Side-chain replacements in an antibody against DsbD

The starting design is an antibody Fv modelled against the thioredoxin domain of DsbD, a thiol:disulfide interchange protein from Pseudomonas fluorescens. All structures and binding effects here are computed predictions, not measurements.

Target sequence: VTAHDAFTTVKSPAELQGALDSARAQGQWVLLDYYADWCVSCKIMEKTVFGQPQVLEALKDVRLLRLDVTLDNADGRELLSRYKVPGPPSMLWIGPDGSERRSQRITGEVDANAFLQRWTQTRE

Starting design: VH: QITLKESGPTLVKPTQTLTLTCSFSGFSLNTGNVRVGWIRQPPGKALEWLALIIYDIDPIHTTSLKTRLTISKDTSKNQVVLTMTNMDPVDTATYYCARSVLINGVGSYPFDIWGQGTTVTVSS VL: ELVLTQPPSVSAAPGQKVTISCSGSSSIVVYNRVSWYQQLPGTAPKLLIYDNNKRPSGIPDRFSGSKSGTSATLGITGLQTGDEADYYCGTVDGRSGLHVFGGGTELTVL

The predicted pose of the binder on its target:
């Protein structure tokens, strides 16, 4: 399983809200991954973080949403403004209660070990 | 011990192509979290980042010079090569290679170990 | 925009404290970790601070870093004549993946 196969791509606020509502109804944690095709750090983490089997196993019960802001359009700007995110790469954790664990955001590039340590801290 | 050393010509005529080699030891370019970059410094002026080689990702070049720059690696020799076409007297500078790493798995990719630099003069 | 702005020069007497600022856009400074480099006359730059406020092994604790909003700051206490150098901030632009350095600050110890 690759990172491409594990993430559901979201391009609009309506798609995001639907996915968040579904995850909350199922009591799932959500990872929001702000991504763009022009984002070099995003492409690096695709390989060095989300391409690692131990990372994918740790995230197996997490709803993985990729917020695609490649196009500078109204939908992308609204996706960014919803959580006051200046741009990719940014990764946010939404708990089963639907609330973001804001202190646990990952902004900028991280490696697989730092990512997993953050997830461990987040779920505790 | 980690070291990097620049080699190449010290005098180049205008319009010629500059080729610089960075020979390094004590680490390998076998993951996207360890990189080698080139930085130059004209006499009495600021540092200017030029290019970066990353394992298994296309190289990155500073925007203003990307049509003139090529960066490549030979991992079997622990070498990185920078080629800069159409040299001009304004390109006179000290050229450094440096390792860039994601220290503690987060962040800024500082240049943590630098070579001594090699001074290149472009003059007729 | 890929610009980090530093004052061109600062000065202070031996034993005093000095700060050097590094400012940029929110997407560069707020979003990314800032590093600082010392360049003594005639030498290659040396990493002084990484991850906004961390010191590599061998860097004395009189060098410190901080970040607030769109500005990062290098602090140097107990100034010594050997601290006369150029100081650069740097980071990676999260949007482009490009590295950027500030314009440098010349520290004079008088």
């Amino acid at each position: 399983v690759t990172a491409h196969d594990a993430f559901t791509t979201v391009k609009s606020p309506a798609e995001l809200q639907g996915a968040l509502d579904s995850a909350r109804a199922q009591g799932q944690w959500v990872l929001l991954d702000y991504y763009a095709d022009w984002c070099v750090s995003c492409k690096i983490m695709e390989k060095t973080v989300f391409g690692q089997p131990q990372v994918l196993e740790a995230l197996k019960d997490v709803r993985l949403l990729r917020l695609d802001v490649t196009l500078d359009n109204a939908d992308g700007r609204e996706l960014l403004s919803r959580y006051k995110v200046p741009g990719p790469p940014s990764m946010l954790w939404i708990g089963p209660d639907g609330s973001e664990r804001r202190s646990q955001r990952i902004t900028g590039e991280v490696d697989a070990n730092a990512f997993l340590q953050r997830w461990t801290q987040t779920r505790e | 011990q980690i070291t990097l050393k620049e080699s190449g010509p010290t005098l180049v005529k205008p319009t010629q192509t500059l080729t610089l080699t960075c020979s390094f030891s004590g680490f390998s370019l076998n993951t996207g979290n360890v990189r080698v970059g080139w930085i130059r410094q004209p006499p009495g002026k600021a540092l200017e980042w030029l290019a970066l080689i990353i394992y298994d990702i296309d190289p990155i070049h500073t925007t203003s010079l990307k049509t003139r720059l090529t960066i490549s690696k030979d991992t079997s020799k622990n070498q990185v090569v920078l080629t800069m076409t159409n040299m001009d007297p304004v390109d006179t500078a000290t050229y450094y290679c440096a390792r860039s790493v994601l220290i503690n798995g987060v962040g800024s990719y500082p240049f943590d170990i630098w070579g001594q630099g090699t001074t290149v003069t472009v003059s007729s | 925009e890929l610009v980090l702005t530093q004052p061109p020069s600062v000065s202070a007497a031996p034993g005093q404290k000095v700060t050097i600022s590094c400012s940029g856009s929110s997407s560069i400074v707020v979003y990314n970790r800032v590093s600082w480099y010392q360049q003594l006359p005639g030498t290659a730059p040396k990493l002084l601070i990484y991850d906004n406020n961390k010191r590599p092994s061998g860097i004395p604790d009189r060098f410190s870093g901080s970040k607030s909003g769109t500005s990062a700051t290098l602090g140097i206490t107990g100034l010594q004549t050997g601290d006369e150098a150029d100081y650069y901030c740097g980071t990676v632009d999260g949007r482009s993946g490009l590295h950027v350095f500030g314009g440098g600050t010349e520290l004079t110890v008088l």

Numbering is sequential along each chain, not by an antibody scheme. The third heavy-chain loop lies along target Glu109 to Asp111, and the second meets target Val40, Ile44 and Lys47. The light chain rests on target Trp38 and Pro86. Each candidate is made from and compared with the reference, the best design so far.

1. What happens on changing light-chain Ile28 to Asn, Tyr31 to Trp and Gly94 to Asn? Ile28 has no stable contact, Tyr31 rests on target Pro86, and Gly94 grazes target Cys39, Pro88 and Pro89. The candidate is predicted to bind far worse. It finds no reliable pose, so contacts cannot say why.

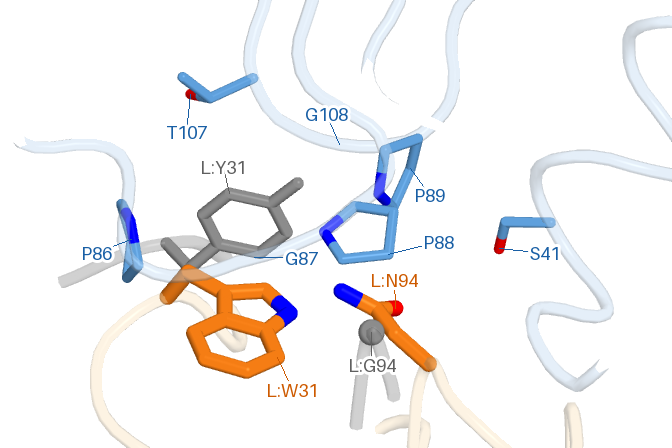
Light-chain Tyr31 to Trp and Gly94 to Asn near target Pro86 to Pro89, with old side chains gray, new ones orange and target residues blue. Here and below, any dashes link polar atoms that lie close in one sampled model; the description keeps to bonds found in a majority of the models.

2. What about heavy-chain Ile57 to Tyr, Gly105 to Tyr and Gly107 to Ile? Ile57 lies against target Ile44, while the glycines form backbone hydrogen bonds with target Asp111 and Glu109, respectively. The set underperforms badly in silico, with no dependable pose. Bulky side chains may disrupt the backbone pairing.

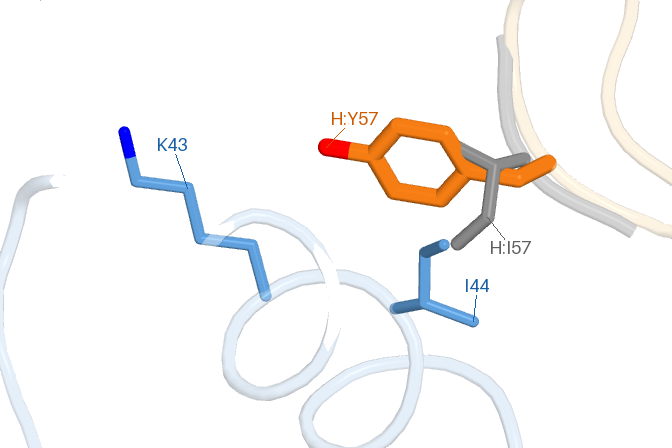
Heavy-chain Ile57 to Tyr near target Lys43 and Ile44, with the old binder laid onto the new pose.

3. How do heavy-chain Val106 to Ser and Tyr109 to Arg fare with light-chain Gly94 to Asn? Val106 touches target Val110, Tyr109 lies against and hydrogen-bonds to target Glu109, and Gly94 makes only glancing contact. They are predicted to be strongly deleterious. The placement is uncertain, but lost nonpolar contact may contribute.

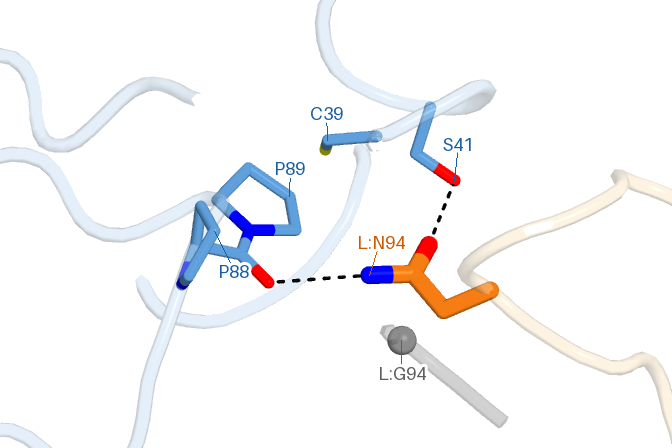
Light-chain Gly94 to Asn near target Cys39, Ser41, Pro88 and Pro89.

4. What follows from heavy-chain Gly32 to Asp and Asn33 to Asp, plus light-chain Tyr31 to Phe and Gly94 to Asn? The heavy-chain pair skims target Ile44, Thr48 and Glu109, while the light-chain pair lies by target Pro86 to Pro89. Predicted binding is much worse, and the starting design remains the reference. No pose is trustworthy, though repulsion from target Glu109 is plausible.

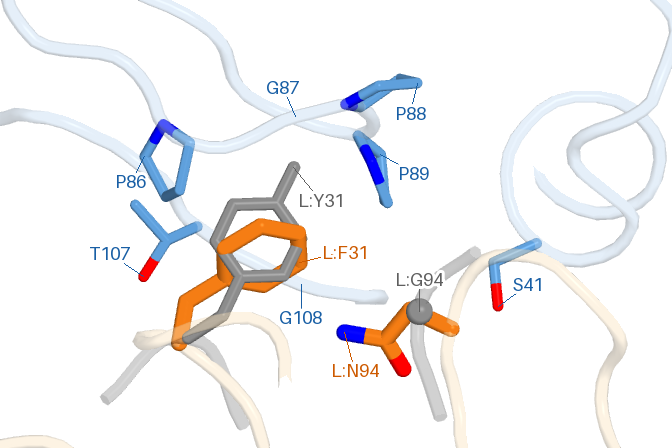
Light-chain Tyr31 to Phe and Gly94 to Asn near target Ser41 and Pro86 to Pro89.

5. What comes of heavy-chain Ile60 to Glu and Val106 to Met, with light-chain Val92 to Phe and Gly94 to Gln? Ile60 touches target Val40 and Val106 target Val110; Val92 has no stable contact, and Gly94 very little. The candidate outperforms in silico and becomes the reference. Gln94 forms a backbone hydrogen bond with target Val40 and rests on target Pro89. Phe92 grazes target Ser41, Met106 keeps the valine's contact, and Glu60 loses the isoleucine's. Heavy-chain Asn33 and light-chain Arg33 gain hydrogen bonds to target Asp111 and Thr107, respectively. A better-seated light chain may be the reason, but no replacement is isolated.

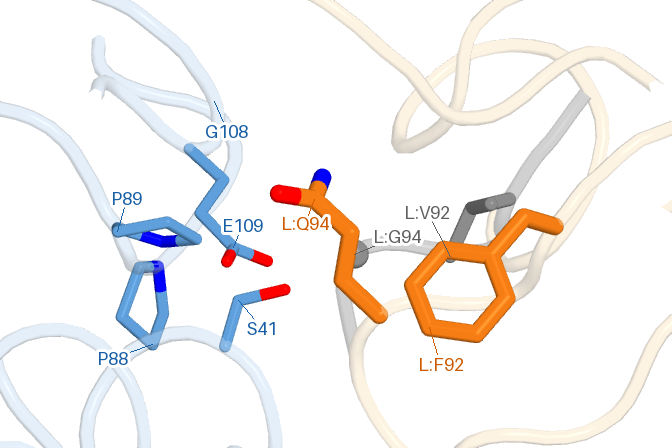
Light-chain Gly94 to Gln and Val92 to Phe near target Ser41, Pro89 and Glu109.

6. What about heavy-chain Gly32 to Asn, Met106 to Tyr and Tyr109 to Trp? Gly32 skims target Ile44, Thr48 and Glu109, Met106 touches target Val110, and Tyr109 hydrogen-bonds to target Glu109. This set is predicted to bind better and is carried forward. Tyr106 covers target Ile106, Val110 and Ala114, hydrogen-bonding to the Ala114 backbone and to target Arg118. Asn32 settles on target Thr48, and Trp109 preserves the old contacts. Light-chain Arg95 gains a backbone bond with target Val40, while heavy-chain Asn33 loses its bond. The ring at 106 plausibly fills more of a nonpolar patch, though the credit belongs to the set.

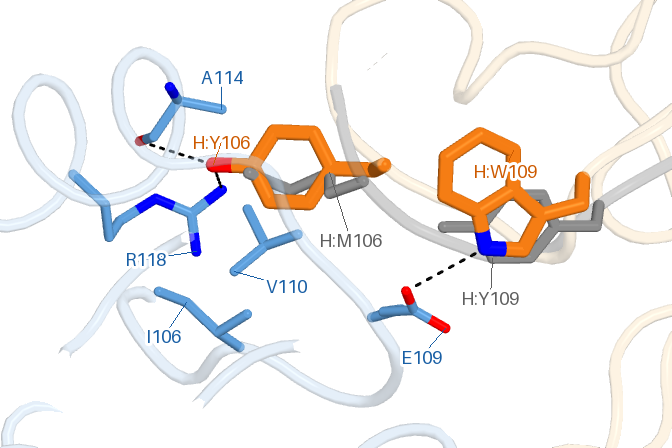
Heavy-chain Met106 to Tyr and Tyr109 to Trp near target Ile106, Glu109, Val110, Ala114 and Arg118.

7. What does light-chain Arg33 to Ser do alone? The arginine hydrogen-bonds to the backbone and side chain of target Thr107. The replacement is predicted to be beneficial and joins the reference. Ser33 makes no stable contact, so contacts do not explain the gain. Confining a long, charged side chain may cost more than its bonds return.

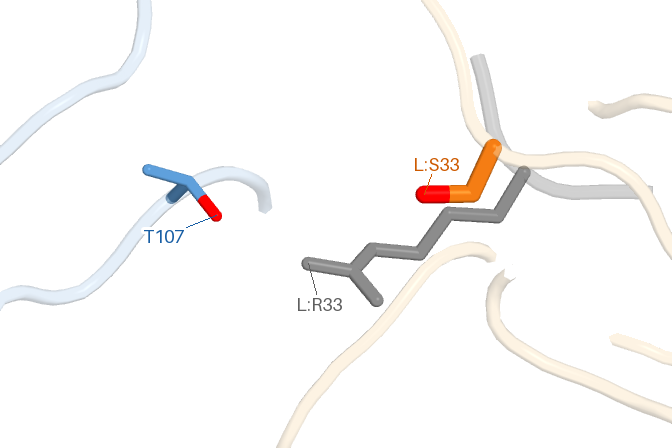
Light-chain Arg33 to Ser beside target Thr107.

8. How do heavy-chain Arg35 to Glu, Gly105 to Tyr and Gly107 to Phe fare with light-chain Val30 to Ile? Arg35 forms a salt bridge with target Glu109, the glycines pair with the target backbone, and Val30 grazes target Pro86. They underperform heavily in silico, without a reliable pose. Both charge reversal and crowding at the glycines are plausible causes.

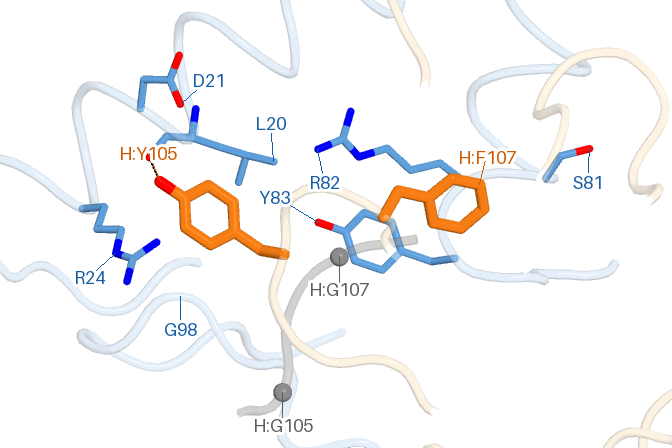
Heavy-chain Gly105 to Tyr and Gly107 to Phe near target Asp21, Arg24, Arg82 and Tyr83, with the old binder laid onto the new pose.

9. What follows from heavy-chain Leu102 to Val and Tyr106 to Phe, plus light-chain Tyr31 to Ala? Leu102 touches target Glu109 and Val110, and Tyr106 bonds to target Ala114 and Arg118. Tyr31 now lies against target Trp38, Gly87 and Pro88, hydrogen-bonding to the Pro88 backbone. The candidate is predicted to bind far worse and cannot be placed with confidence. Each replacement trims a contacting side chain, which probably loosens the fit.

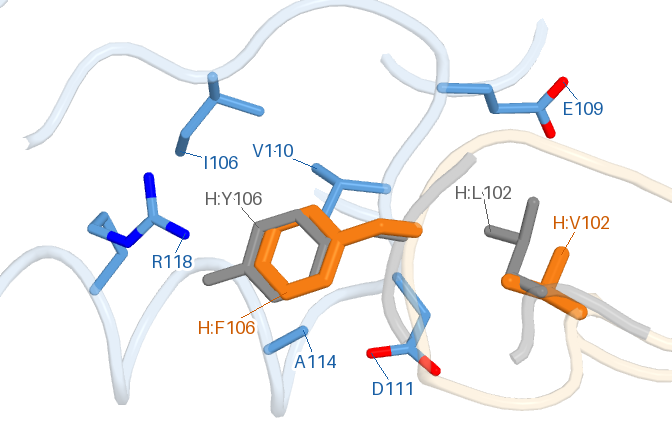
Heavy-chain Tyr106 to Phe and Leu102 to Val near target Glu109, Val110, Ala114 and Arg118.

10. What if heavy-chain Tyr106 to Phe comes instead with light-chain Phe92 to Trp and Arg95 to Asp? Tyr106 sits as before, Phe92 skims target Ser41 and Glu109, and Arg95 rests on target Trp38 and bonds to target Val40. The combination is predicted to be strongly deleterious. Phe106 keeps its packing but, lacking a hydroxyl, loses its hydrogen bonds. Trp92 has no stable contact, Asp95 retains little, and light-chain Tyr31 leaves target Pro88. Losses on both chains probably contribute.

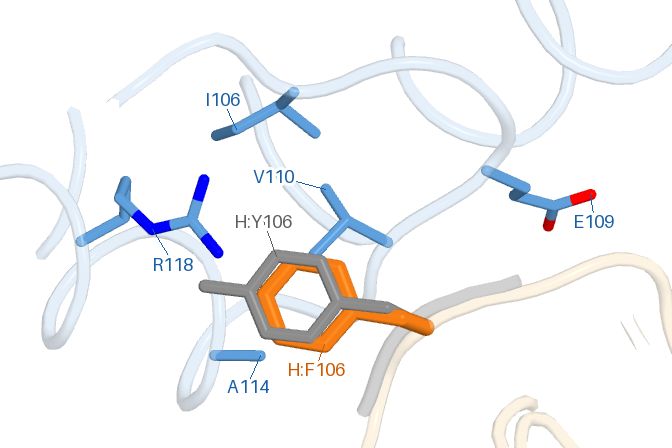
Heavy-chain Tyr106 to Phe near target Ile106, Val110, Ala114 and Arg118.

11. What comes of heavy-chain Tyr106 to Glu and Trp109 to Arg, with light-chain Gln94 to Phe? Tyr106 covers the patch around target Val110, Trp109 holds target Glu109, and Gln94 meets target Val40, Ser41 and Pro89. This candidate is predicted to bind worse. Glu106 and Arg109 form salt bridges with target Arg118 and Glu109, respectively, while Phe94 keeps the backbone bond to target Ser41 but not Val40. The new charge pairs apparently fail to repay the lost packing and hydrogen bonds.

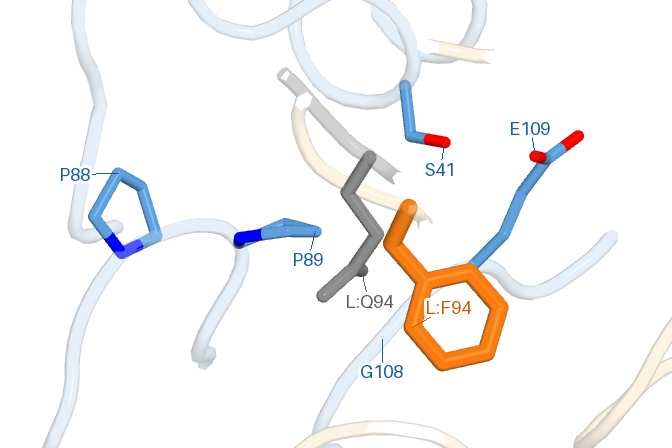
Light-chain Gln94 to Phe near target Ser41, Pro89, Gly108 and Glu109.

12. What does heavy-chain Gly107 to Leu do alone? The glycine pairs backbone to backbone with target Glu109. Predicted binding is far worse, and no dependable pose emerges. Together with the isoleucine and phenylalanine candidates, this suggests that the pairing needs glycine's small size or flexibility.

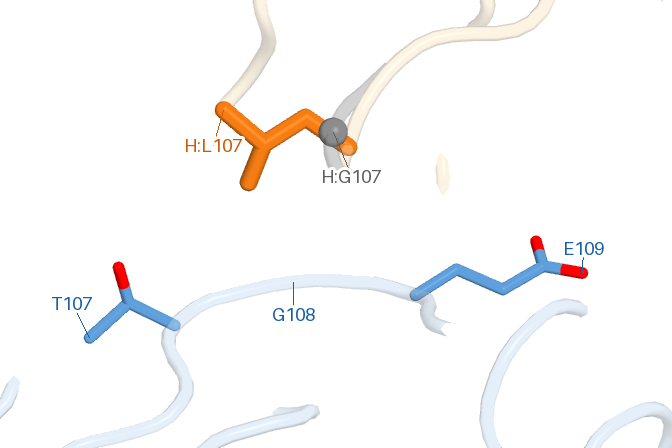
Heavy-chain Gly107 to Leu near target Thr107, Gly108 and Glu109.

13. How does light-chain Tyr31 to Asn fare? The tyrosine lies against target Trp38, Gly87 and Pro88 and bonds to the Pro88 backbone. The candidate underperforms by a wide margin in silico. Asn31 merely brushes target Pro86, probably lacking the ring's reach and surface.

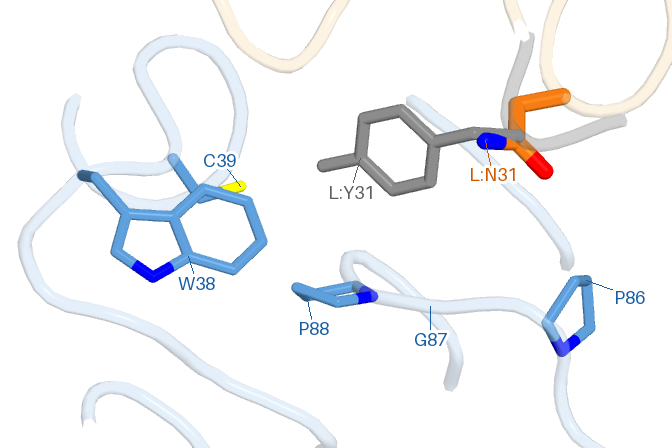
Light-chain Tyr31 to Asn near target Trp38 and Pro86 to Pro88.

14. What about heavy-chain Asn32 to Asp, Asn33 to Asp, Ile57 to Leu and Tyr106 to Ser? In order, the old residues meet target Thr48, Asp111 (faintly), Ile44 and the Val110 patch. The set is predicted to bind much worse. Asp32 and Leu57 preserve their contacts, but Asp33 sits near the like charge of target Asp111, Ser106 loses the patch, and light-chain Tyr31 leaves target Pro88. Repulsion and lost packing may both matter.

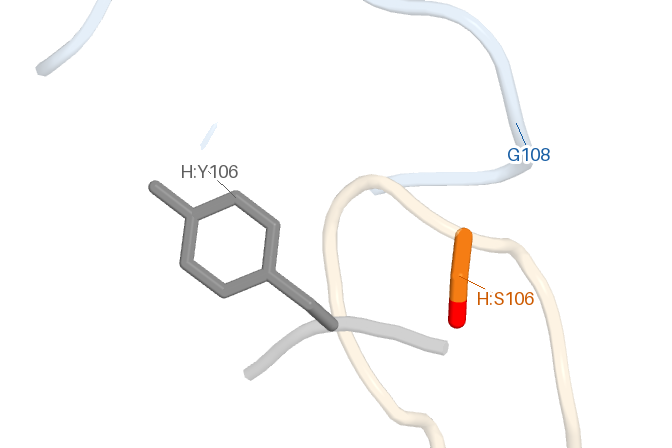
Heavy-chain Tyr106 to Ser near target Gly108, with the old binder laid onto the new pose.

15. What follows from light-chain Phe92 to Thr? The ring only skims target Ser41 and Glu109. The replacement is predicted to be highly deleterious. Thr92 has no stable contact, a loss too small to explain the result. The ring may brace the antibody's own loops.

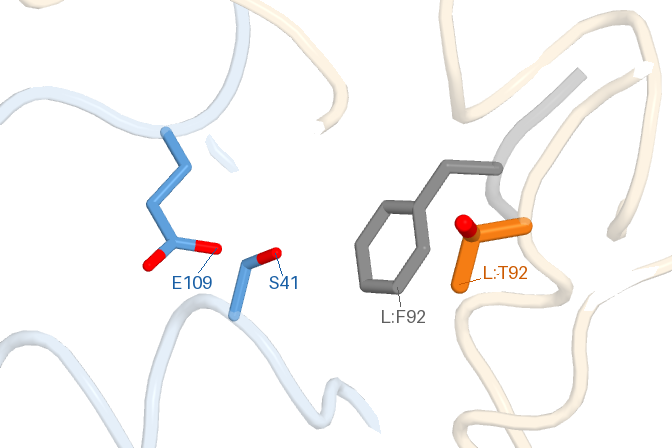
Light-chain Phe92 to Thr near target Ser41 and Glu109.

16. How do heavy-chain Asp56 to Glu and Gly107 to Asn fare with light-chain Val30 to Trp? Asp56 holds target Lys47 by a salt bridge and a hydrogen bond, Gly107 pairs with target Glu109, and Val30 grazes target Pro86. They underperform severely in silico. Glu56 loses that hold, Asn107 shifts to target Thr107 and Gly108, and Trp30 rests on target Pro86. The lost bonds probably outweigh the new contacts.

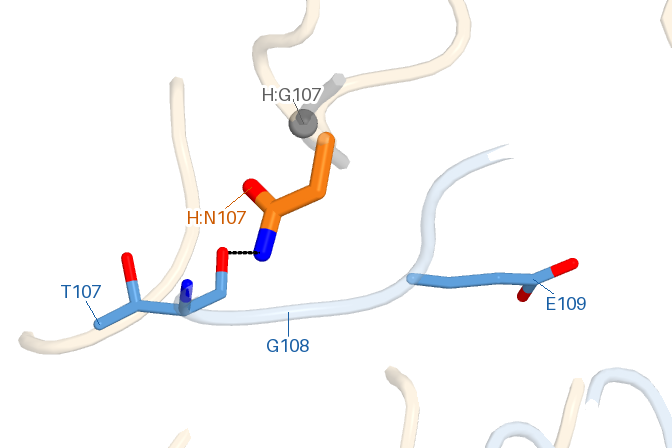
Heavy-chain Gly107 to Asn near target Thr107, Gly108 and Glu109.

17. What does light-chain Ser96 to Met do? The serine brushes target Val40. The candidate is predicted to bind far worse. Met96 makes the same faint contact, but neighbouring light-chain Arg95 loses its backbone bond with target Val40, suggesting that the larger side chain shifts the loop.

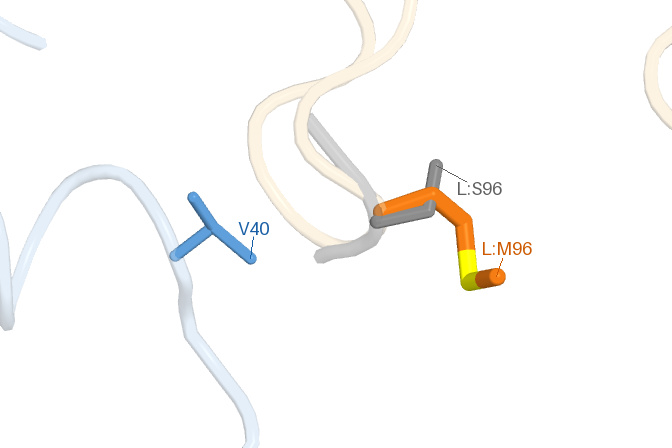
Light-chain Ser96 to Met beside target Val40.

The best design overall is candidate 7, which has a confidently modelled interface and is predicted to bind far better than the start. It carries heavy-chain Gly32 to Asn, Ile60 to Glu, Val106 to Tyr and Tyr109 to Trp, with light-chain Arg33 to Ser, Val92 to Phe and Gly94 to Gln.

Final design: VH: QITLKESGPTLVKPTQTLTLTCSFSGFSLNTNNVRVGWIRQPPGKALEWLALIIYDIDPEHTTSLKTRLTISKDTSKNQVVLTMTNMDPVDTATYYCARSVLINGYGSWPFDIWGQGTTVTVSS VL: ELVLTQPPSVSAAPGQKVTISCSGSSSIVVYNSVSWYQQLPGTAPKLLIYDNNKRPSGIPDRFSGSKSGTSATLGITGLQTGDEADYYCGTFDQRSGLHVFGGGTELTVL

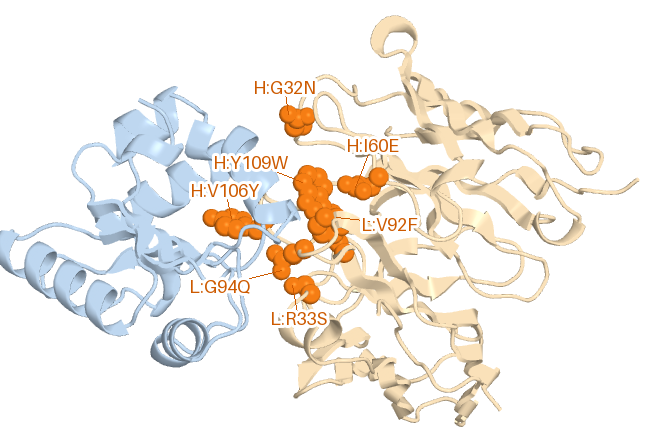
The whole final complex, with the target pale blue, the binder pale orange and side chains that differ from the start as orange spheres.

On the heavy chain, the predictions favor backbone pairing with target Asp111 and Glu109 through Gly105 and Gly107, though only Gly107 is tested alone. They favor surrounding target Glu109 with heavy-chain Arg35, Leu102 and a hydrogen-bonding aromatic at 109. Tyrosine suits heavy-chain 106, its ring on the nonpolar patch and its hydroxyl reaching target Ala114 and Arg118. Heavy-chain Asn32, Asp56 and Ile57 supply polar, acidic and nonpolar partners for target Thr48, Lys47 and Ile44.

On the light chain, they favor Tyr31 against target Trp38 and Pro88, serine over arginine at 33, phenylalanine over threonine at 92, and serine over methionine at 96, with Gln94 and Arg95 pairing along the backbone of target Val40 and Ser41. They argue against adding a side chain at heavy-chain 107 or shrinking the interface aromatics and, on the weaker evidence of combined replacements, against placing acids near target Glu109 and Asp111.